The target was the DUF1456 domain-containing protein from Gallibacterium anatis.

Target sequence: MSYKKTKNEIFGSLLFLTDIVYNEEILIDLLHQAGYENITKSKIRNWRKKDSGSFVPDFVLEVLLTFLFNLKKKNREKFSVLEVSEKSLD

Starting antibody Fv, with each chain numbered sequentially: VH: EVQLVQSGAEVKKPGESLKISCKGSGYSDDEDLIGWVRQMPGKGLEWMGYILIDDSLTRYSEKFKVQVTISADKSISTAYLQWSSLKASDTAMYYCARDYDSDDELQPFAVWGQGTLVTVSS VL: DIVMTQTPLSLSVTPGQPASISCRSSQSLLYNGVVNYLHWYLQKPGQSPQLLIYEASNRASGVPDRFSGSGSGTDFTLKISRVEAEDVGVYYCMQTLQLPLTFGQGTKVEIK

Co-folded model of the target and the binder:
Amino acid sequence: MSYKKTKNEIFGSLLFLTDIVYNEEILIDLLHQAGYENITKSKIRNWRKKDSGSFVPDFVLEVLLTFLFNLKKKNREKFSVLEVSEKSLD
Amino acid sequence: EVQLVQSGAEVKKPGESLKISCKGSGYSDDEDLIGWVRQMPGKGLEWMGYILIDDSLTRYSEKFKVQVTISADKSISTAYLQWSSLKASDTAMYYCARDYDSDDELQPFAVWGQGTLVTVSS
Amino acid sequence: DIVMTQTPLSLSVTPGQPASISCRSSQSLLYNGVVNYLHWYLQKPGQSPQLLIYEASNRASGVPDRFSGSGSGTDFTLKISRVEAEDVGVYYCMQTLQLPLTFGQGTKVEIK
Repeated sequence: MSYKKTKNEIFGSLLFLTDIVYNEEILIDLLHQAGYENITKSKIRNWRKKDSGSFVPDFVLEVLLTFLFNLKKKNREKFSVLEVSEKSLD
Repeated sequence: EVQLVQSGAEVKKPGESLKISCKGSGYSDDEDLIGWVRQMPGKGLEWMGYILIDDSLTRYSEKFKVQVTISADKSISTAYLQWSSLKASDTAMYYCARDYDSDDELQPFAVWGQGTLVTVSS
Repeated sequence: DIVMTQTPLSLSVTPGQPASISCRSSQSLLYNGVVNYLHWYLQKPGQSPQLLIYEASNRASGVPDRFSGSGSGTDFTLKISRVEAEDVGVYYCMQTLQLPLTFGQGTKVEIK
């Protein structure tokens, strides 16, 4: 498989990697902290759809990526991109 | 309508390998997140882990992460649960499950496979 | 890990009478004052589990209105207003607030 993904596919991967797949309220809270207050569960669910949903905005991906990096810093000895990819991508 | 169909019952001996499957059918534009749940005879439900099929990204319950491998083949919408060396204590019913995800609601583990009974005995 | 404790573990009910099942979590399942990440399942004899209630109080599609969920934080209740023969089986609560996902030990409901 190539390393090219759509933005919605990247969004789904980031939700998984940050462990907030079921906890949409965490994402809403993160976006509210970043100044984006019009985010509903319905929008989040549309961004999770591969073909029929609306495209996820770039700012959502930026917030999630920032959150992922903060998780990495907090767990420096236990978390890395390489450790995640070794288990999941093999 | 989305359905999950699991492979058939297995009778095995200790030390043998096994790979069981869970195939999704029906149209779905939702994420392909498949969870595996163990139920030992006469016991309750235990979450083993889940997989995002398109990426083959996995998370495991700590109890199971060295005992089983969860994998997927996205080209046929199928998740797998695999043992390299079965033990008698692996005797159980194994279910796969996925969410129902609509515009208004996320319903965790709303769709379940029929279960695969694995019996491991000498 | 979040431990989910159900009481009672077994319940015998006369048909037409109410039933109540408790689920207690070892930590709050209420996120930010908004959502309780607690769900209820029924496993009828010989069948796969089926979702009854999600997010503490919402009935899944096709679930009769005699089933209701309530509670918040660490204490949750599933009620059946009038138990019918088809309601027999084992009821489980499950949390999705954090990994690992965890179930309660189950409550077996029988008709006496």

All structures and binding outcomes here were predicted by computation, and none was measured.

## Mutant 1: heavy Ile51

The first mutant had phenylalanine in place of heavy Ile51, a CDR-H2 residue that only grazed target Phe16. Predicted affinity fell relative to the starting design, which served as the reference. The complex could not be modelled reliably. With so little direct contact at stake, the larger ring may have disturbed the loop itself.

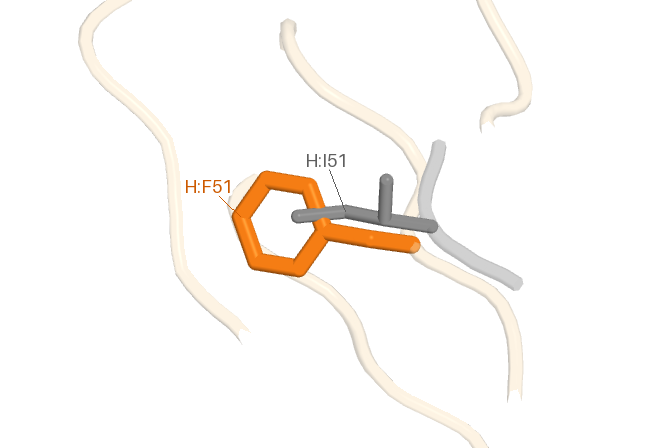
Phenylalanine in place of heavy Ile51, with the old side chain gray, the new one orange, and no target residue (blue in other close-ups) near enough to draw. Dashes in these pictures mark polar contacts in a single prediction; the discussion ignores those that don't recur across predictions.

## Mutant 2: heavy Asp55 and Leu106

Leucine in place of heavy Asp55 (CDR-H2) came with phenylalanine in place of heavy Leu106 (CDR-H3). The aspartate had formed a salt bridge with target Lys5 and a hydrogen bond with target Ser13, while Leu106 had rested against target Tyr22. Predicted affinity fell sharply, and no dependable binding arrangement emerged. Lost polar bonds, crowding at the tyrosine, or both could have been responsible.

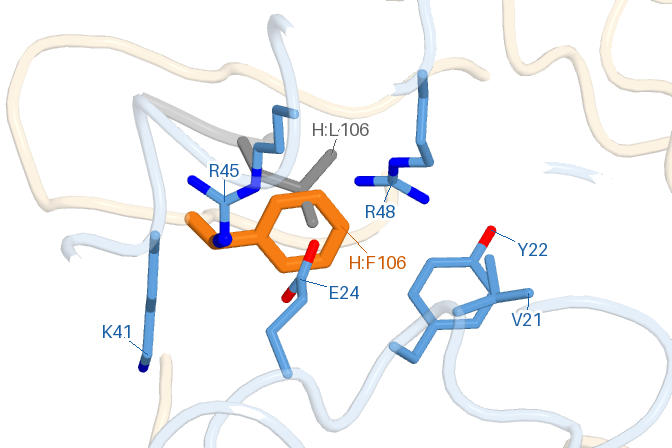
Phenylalanine in place of heavy Leu106, with target Val21, Tyr22, Arg45 and their neighbours.

## Mutant 3: light Thr96

In CDR-L3, glutamine stood in place of light Thr96, which had packed against target Tyr22. Predicted affinity fell. Glutamine still touched the tyrosine, but heavy Pro108 no longer did, and the salt bridges from heavy Asp101 and Asp103 to target Arg48 and Lys49 disappeared. The longer side chain probably displaced CDR-H3.

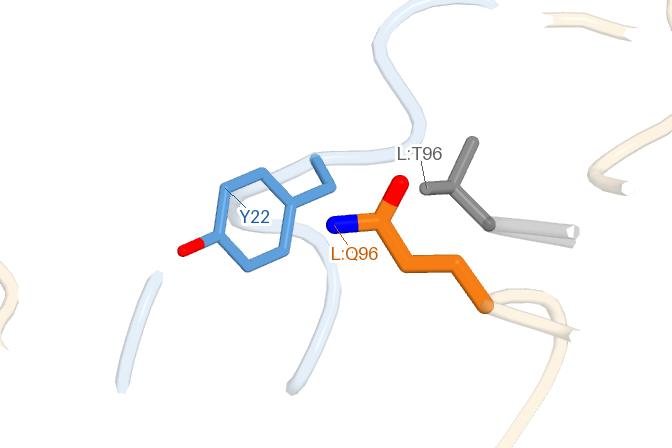
Glutamine in place of light Thr96, beside target Tyr22.

## Mutant 4: heavy Asp30 and Asp99

Serine went in place of both heavy Asp30 (CDR-H1) and heavy Asp99 (CDR-H3). The former had only brushed target Lys49 and Lys50, whereas the latter had packed against target Tyr22 and hydrogen-bonded to it. A large fall in predicted affinity followed, with no reliable model of the complex. The closer contact made Asp99 the likelier cause, although neither mutation was tested alone.

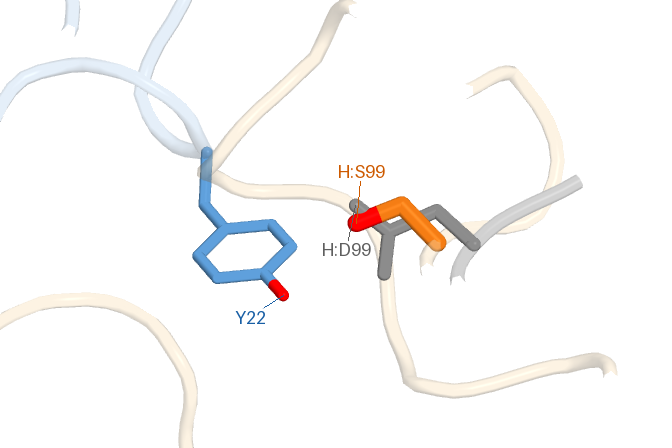
Serine in place of heavy Asp99, overlaid on the reference pose with target Tyr22.

## Mutant 5: heavy Pro108

This mutant carried phenylalanine in place of heavy Pro108, another CDR-H3 residue lying against target Tyr22. Its predicted affinity fell. The new ring reached the tyrosine, but heavy Asp99 lost its packing and hydrogen bond there, and heavy Asp29 lost a hydrogen bond to the backbone of target Lys50. Compact, rigid proline apparently left its neighbours better positioned.

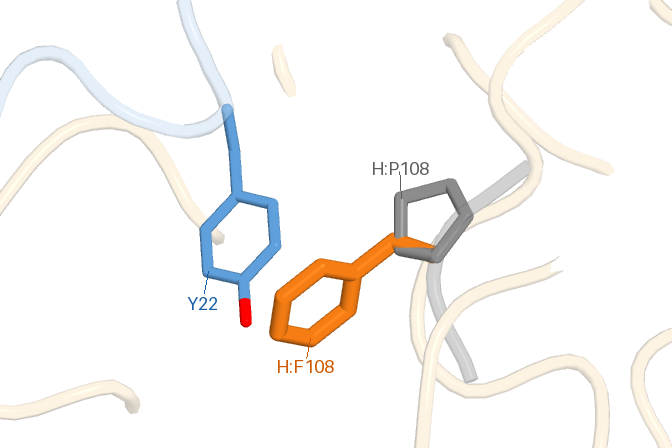
Phenylalanine in place of heavy Pro108, beside target Tyr22.

## Mutant 6: light Tyr31

Asparagine was put in place of light Tyr31 in CDR-L1. The tyrosine had lain across the target's helical Glu25, Ile26 and Asp29, hydrogen-bonding to the last. Predicted affinity fell. The antibody adopted a different pose, in which asparagine packed only against target Ile26, suggesting that a short amide could not cover the surface the ring had spanned.

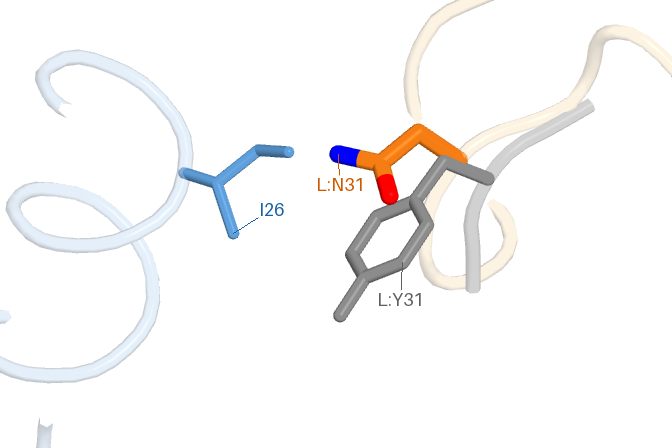
Asparagine in place of light Tyr31 near target Ile26, with the reference overlaid on the mutant's pose.

## Mutant 7: heavy Asp29

Here serine stood in place of heavy Asp29 in CDR-H1. The aspartate had packed against target Lys49 and Asp51 and hydrogen-bonded to target Lys50, Asp51 and Ser52. Predicted affinity was essentially unchanged, and the reference was kept. Serine made no lasting target contact, and heavy Leu33 came away from target Tyr22. Relief of the charge repulsion with target Asp51 may have offset these losses.

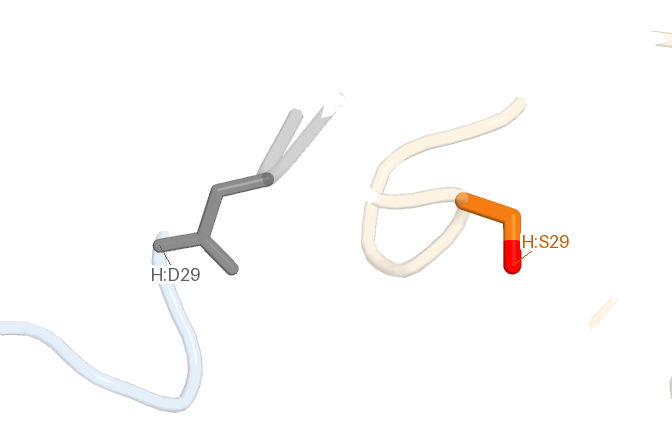
Serine in place of heavy Asp29, with the reference overlaid on the mutant's pose and no target residue near enough to draw.

## Mutant 8: heavy Leu33 and Ser102

Lysine in place of heavy Leu33 (CDR-H1) was paired with glutamate in place of heavy Ser102 (CDR-H3). The leucine had contacted target Phe16 and Tyr22, while the serine had scarcely reached target Arg45. Predicted affinity fell, and the antibody's placement became uncertain. Burying a charge in that aromatic patch was a plausible cost, but the glutamate could also have contributed.

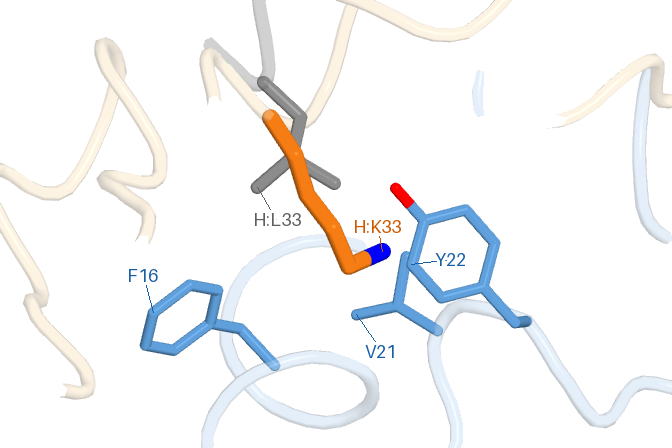
Lysine in place of heavy Leu33, overlaid on the reference pose with target Phe16, Val21 and Tyr22.

## Mutant 9: heavy Thr58 and light Leu97

Glutamine in place of heavy Thr58 (CDR-H2) accompanied lysine in place of light Leu97 (CDR-L3). The threonine had grazed target Phe16, and the leucine's backbone had hydrogen-bonded to target Asn23. Predicted affinity held about level, and neither mutation was retained. Both contacts persisted, presumably because neither depended much on the side chain.

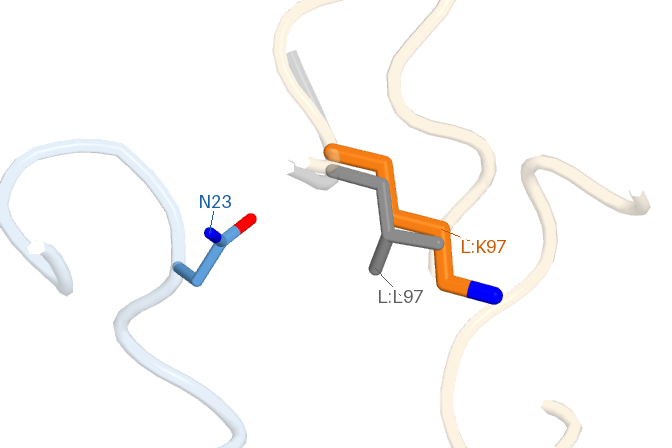
Lysine in place of light Leu97, beside target Asn23.

## Mutant 10: heavy Leu52

The sole mutation was asparagine in place of heavy Leu52, which had packed against target Phe16 from CDR-H2. Predicted affinity fell steeply, and no trustworthy pose was obtained. The two side chains are similar in size, so the result pointed to a need for nonpolar surface against the phenyl ring.

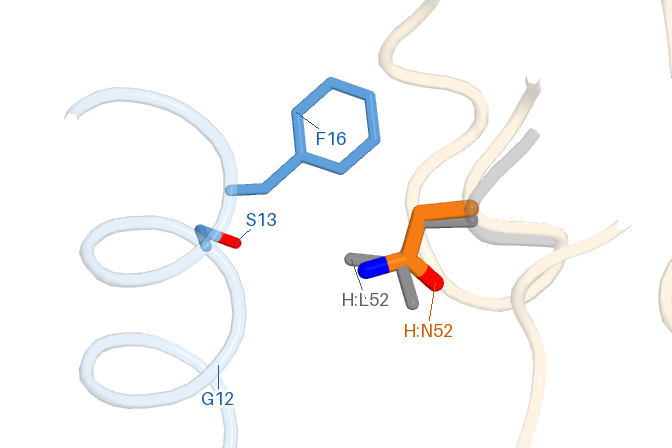
Asparagine in place of heavy Leu52, with target Gly12, Ser13 and Phe16.

## Mutant 11: heavy Thr58 and Arg59

CDR-H2 received tyrosine in place of heavy Thr58 and leucine in place of heavy Arg59. The threonine had only skimmed target Phe16. The arginine had packed against that ring, hydrogen-bonded to the backbone of target Leu17 and formed a salt bridge with target Asp19. The fall in predicted affinity was large, and the binding geometry was unresolved. Leucine could supply neither polar interaction, a likely penalty, though the bulky tyrosine may have added to it.

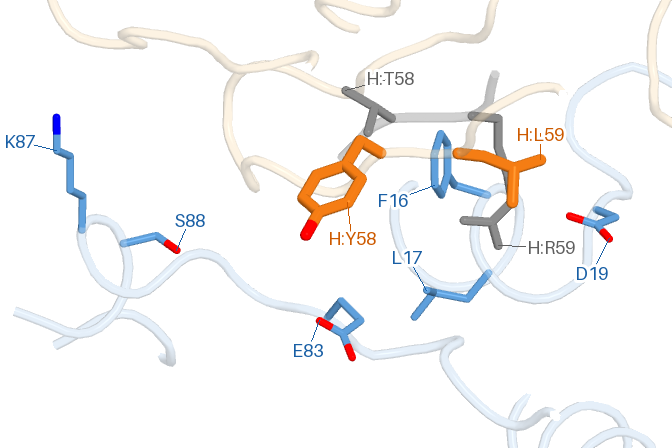
Tyrosine in place of heavy Thr58 and leucine in place of heavy Arg59, with target residues including Phe16, Leu17 and Asp19.

## Mutant 12: heavy Leu57

Glutamine went in place of heavy Leu57, a CDR-H2 residue nestled against target Phe16 and Leu17. Predicted affinity fell, with no well-defined pose. An amide probably suited this hydrophobic helix face poorly, since it would shed water without gaining hydrogen bonds in return.

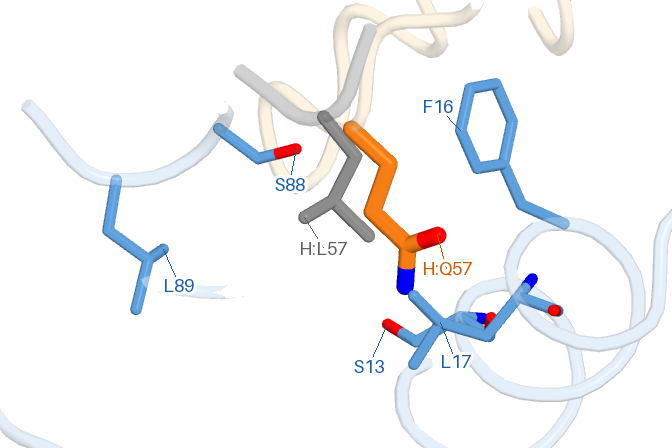
Glutamine in place of heavy Leu57, overlaid on the reference pose with target residues including Ser13, Phe16 and Leu17.

## Mutant 13: heavy Asp55 and Phe109

Asparagine stood in place of both heavy Asp55, the partner of target Lys5 and Ser13, and heavy Phe109, a CDR-H3 residue in marginal contact with target Tyr22. Predicted affinity fell for the pair, and the complex was poorly defined. Either the missing charge or weaker support for CDR-H3 could have explained it.

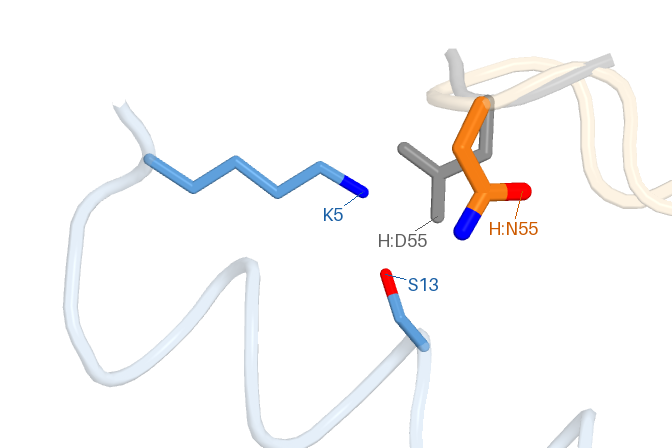
Asparagine in place of heavy Asp55 in the double mutant, overlaid on the reference pose with target Lys5 and Ser13.

## Mutant 14: heavy Asp55

Asparagine in place of heavy Asp55 then appeared alone, altering only the residue that had bonded to target Lys5 and Ser13. Again predicted affinity fell, without a reliable pose. Asparagine retains aspartate's size and can hydrogen-bond but cannot form a salt bridge, which suggested that the negative charge mattered.

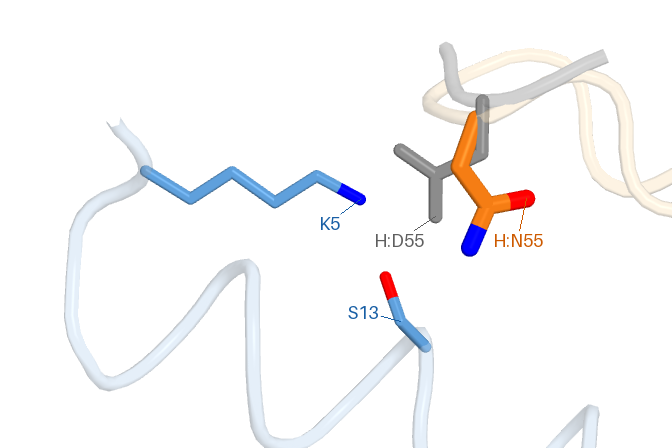
Asparagine alone in place of heavy Asp55, overlaid on the reference pose with target Lys5 and Ser13.

## Mutant 15: heavy Asp29 and Leu52

Glycine in place of heavy Asp29 was combined with asparagine in place of heavy Leu52. The aspartate had engaged the target loop from Lys49 to Ser52, and the leucine had met target Phe16. Predicted affinity fell far below that of the reference, and the pose was uncertain. The asparagine had caused a large fall by itself, so glycine's effect could not be judged.

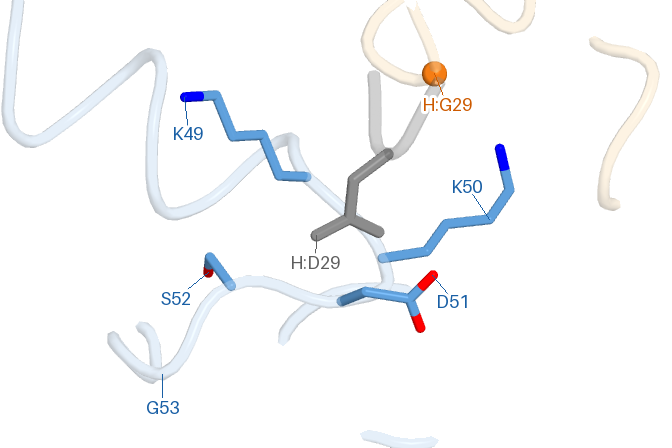
Glycine in place of heavy Asp29, with the target stretch from Lys49 to Gly53.

## Mutant 16: heavy Asp30

Threonine was put in place of heavy Asp30, which had made only faint contact with target Lys49 and Lys50. Predicted affinity rose, and this mutant became the reference. Threonine packed against target Arg48 and Lys49, while heavy Asp29 gave up its packing with target Asp51 and a hydrogen bond to the backbone of target Lys50. The branched side chain may have fitted the aliphatic stems of the basic residues well enough to outweigh those losses.

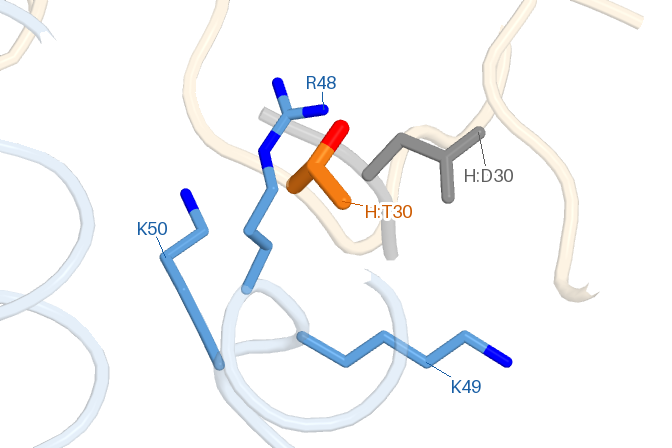
Threonine in place of heavy Asp30, with target Arg48, Lys49 and Lys50.

## Mutant 17: heavy Glu31 and light Leu97

Serine went in place of both heavy Glu31 (CDR-H1) and light Leu97. In the reference, the glutamate had packed against target Lys50 and the leucine's backbone had hydrogen-bonded to target Asn23. Predicted affinity rose, and both mutations joined the reference. Heavy Ser31 only brushed target Arg48 and Lys50, and light Ser97 hardly touched target Asn23, which now bonded to the backbone of light Thr96. Heavy Asp101 lost its salt bridge with target Arg45, and light Leu101 left target Tyr22. These contacts did not clearly explain the gain, and neither serine could be credited alone.

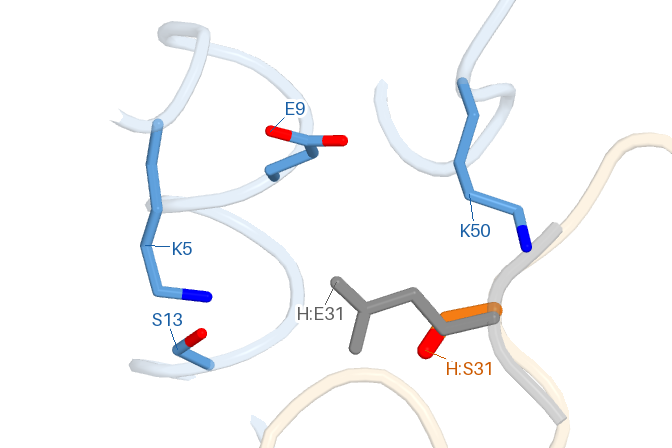
Serine in place of heavy Glu31, with target Lys5, Glu9, Ser13 and Lys50.

## Mutant 18: heavy Glu105

CDR-H3 received serine in place of heavy Glu105, which had scarcely touched target Arg45. A rise in predicted affinity made this mutant the reference. Serine was just as peripheral, but the backbone of heavy Asp103 gained a hydrogen bond to that arginine. The smaller residue perhaps let the loop settle more favorably.

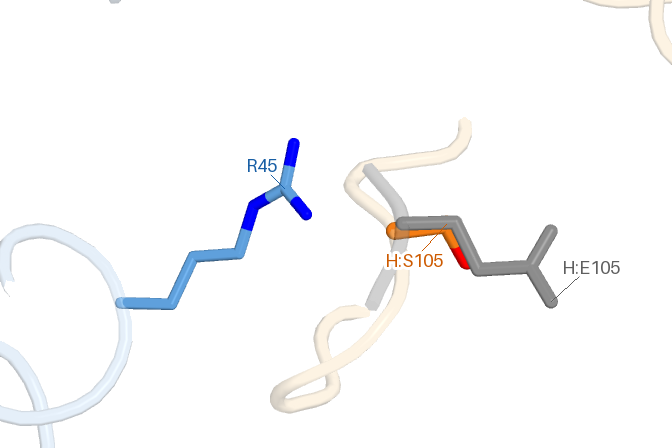
Serine in place of heavy Glu105, beside target Arg45.

## What the predictions favored

Mutant 18 was the best design overall, with predicted affinity far above that of the start. It carried threonine in place of heavy Asp30, and serine in place of heavy Glu31, heavy Glu105 and light Leu97.

Final sequence: VH: EVQLVQSGAEVKKPGESLKISCKGSGYSDTSDLIGWVRQMPGKGLEWMGYILIDDSLTRYSEKFKVQVTISADKSISTAYLQWSSLKASDTAMYYCARDYDSDDSLQPFAVWGQGTLVTVSS VL: DIVMTQTPLSLSVTPGQPASISCRSSQSLLYNGVVNYLHWYLQKPGQSPQLLIYEASNRASGVPDRFSGSGSGTDFTLKISRVEAEDVGVYYCMQTSQLPLTFGQGTKVEIK

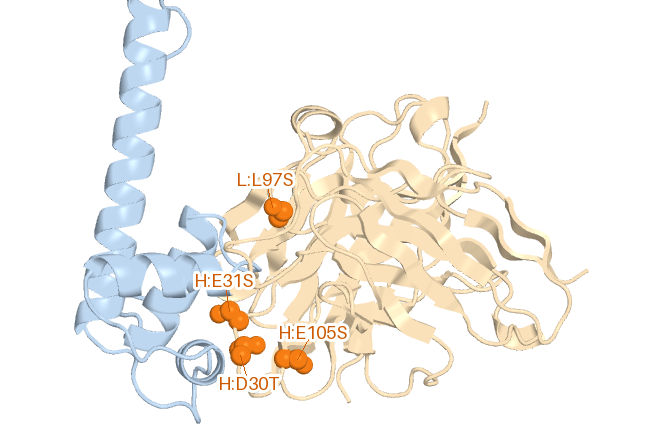
The whole final complex, with the target pale blue, the antibody pale orange and the side chains that differ from the start as orange spheres.

The modelled interface centred on target Phe16 and Tyr22. Heavy Leu33, Tyr50, Leu52 and Leu57 surrounded the phenylalanine, and the predictions favored nonpolar side chains there, most clearly at 52 and 57. Heavy Asp99, Leu106 and Pro108 and light Thr96 met the tyrosine, with compact residues preferred at the last two positions. Light Tyr31 provided a broad, hydrogen-bonding ring against the adjacent target helix.

Around this core, the predictions favored keeping charges with definite partners. The evidence was strongest for heavy Asp55 with target Lys5, and less direct for heavy Arg59 with target Asp19. Heavy Asp54, Asp101 and Asp103 also formed salt bridges but were never varied.

Every predicted gain included a small, neutral, hydroxyl-bearing residue in place of an acid that had no salt bridge in the reference at the time, at heavy position 30, 31 or 105. The predictions argued against polar groups facing target Phe16, extra bulk around target Tyr22, a short amide at light position 31, and removing well-paired charges.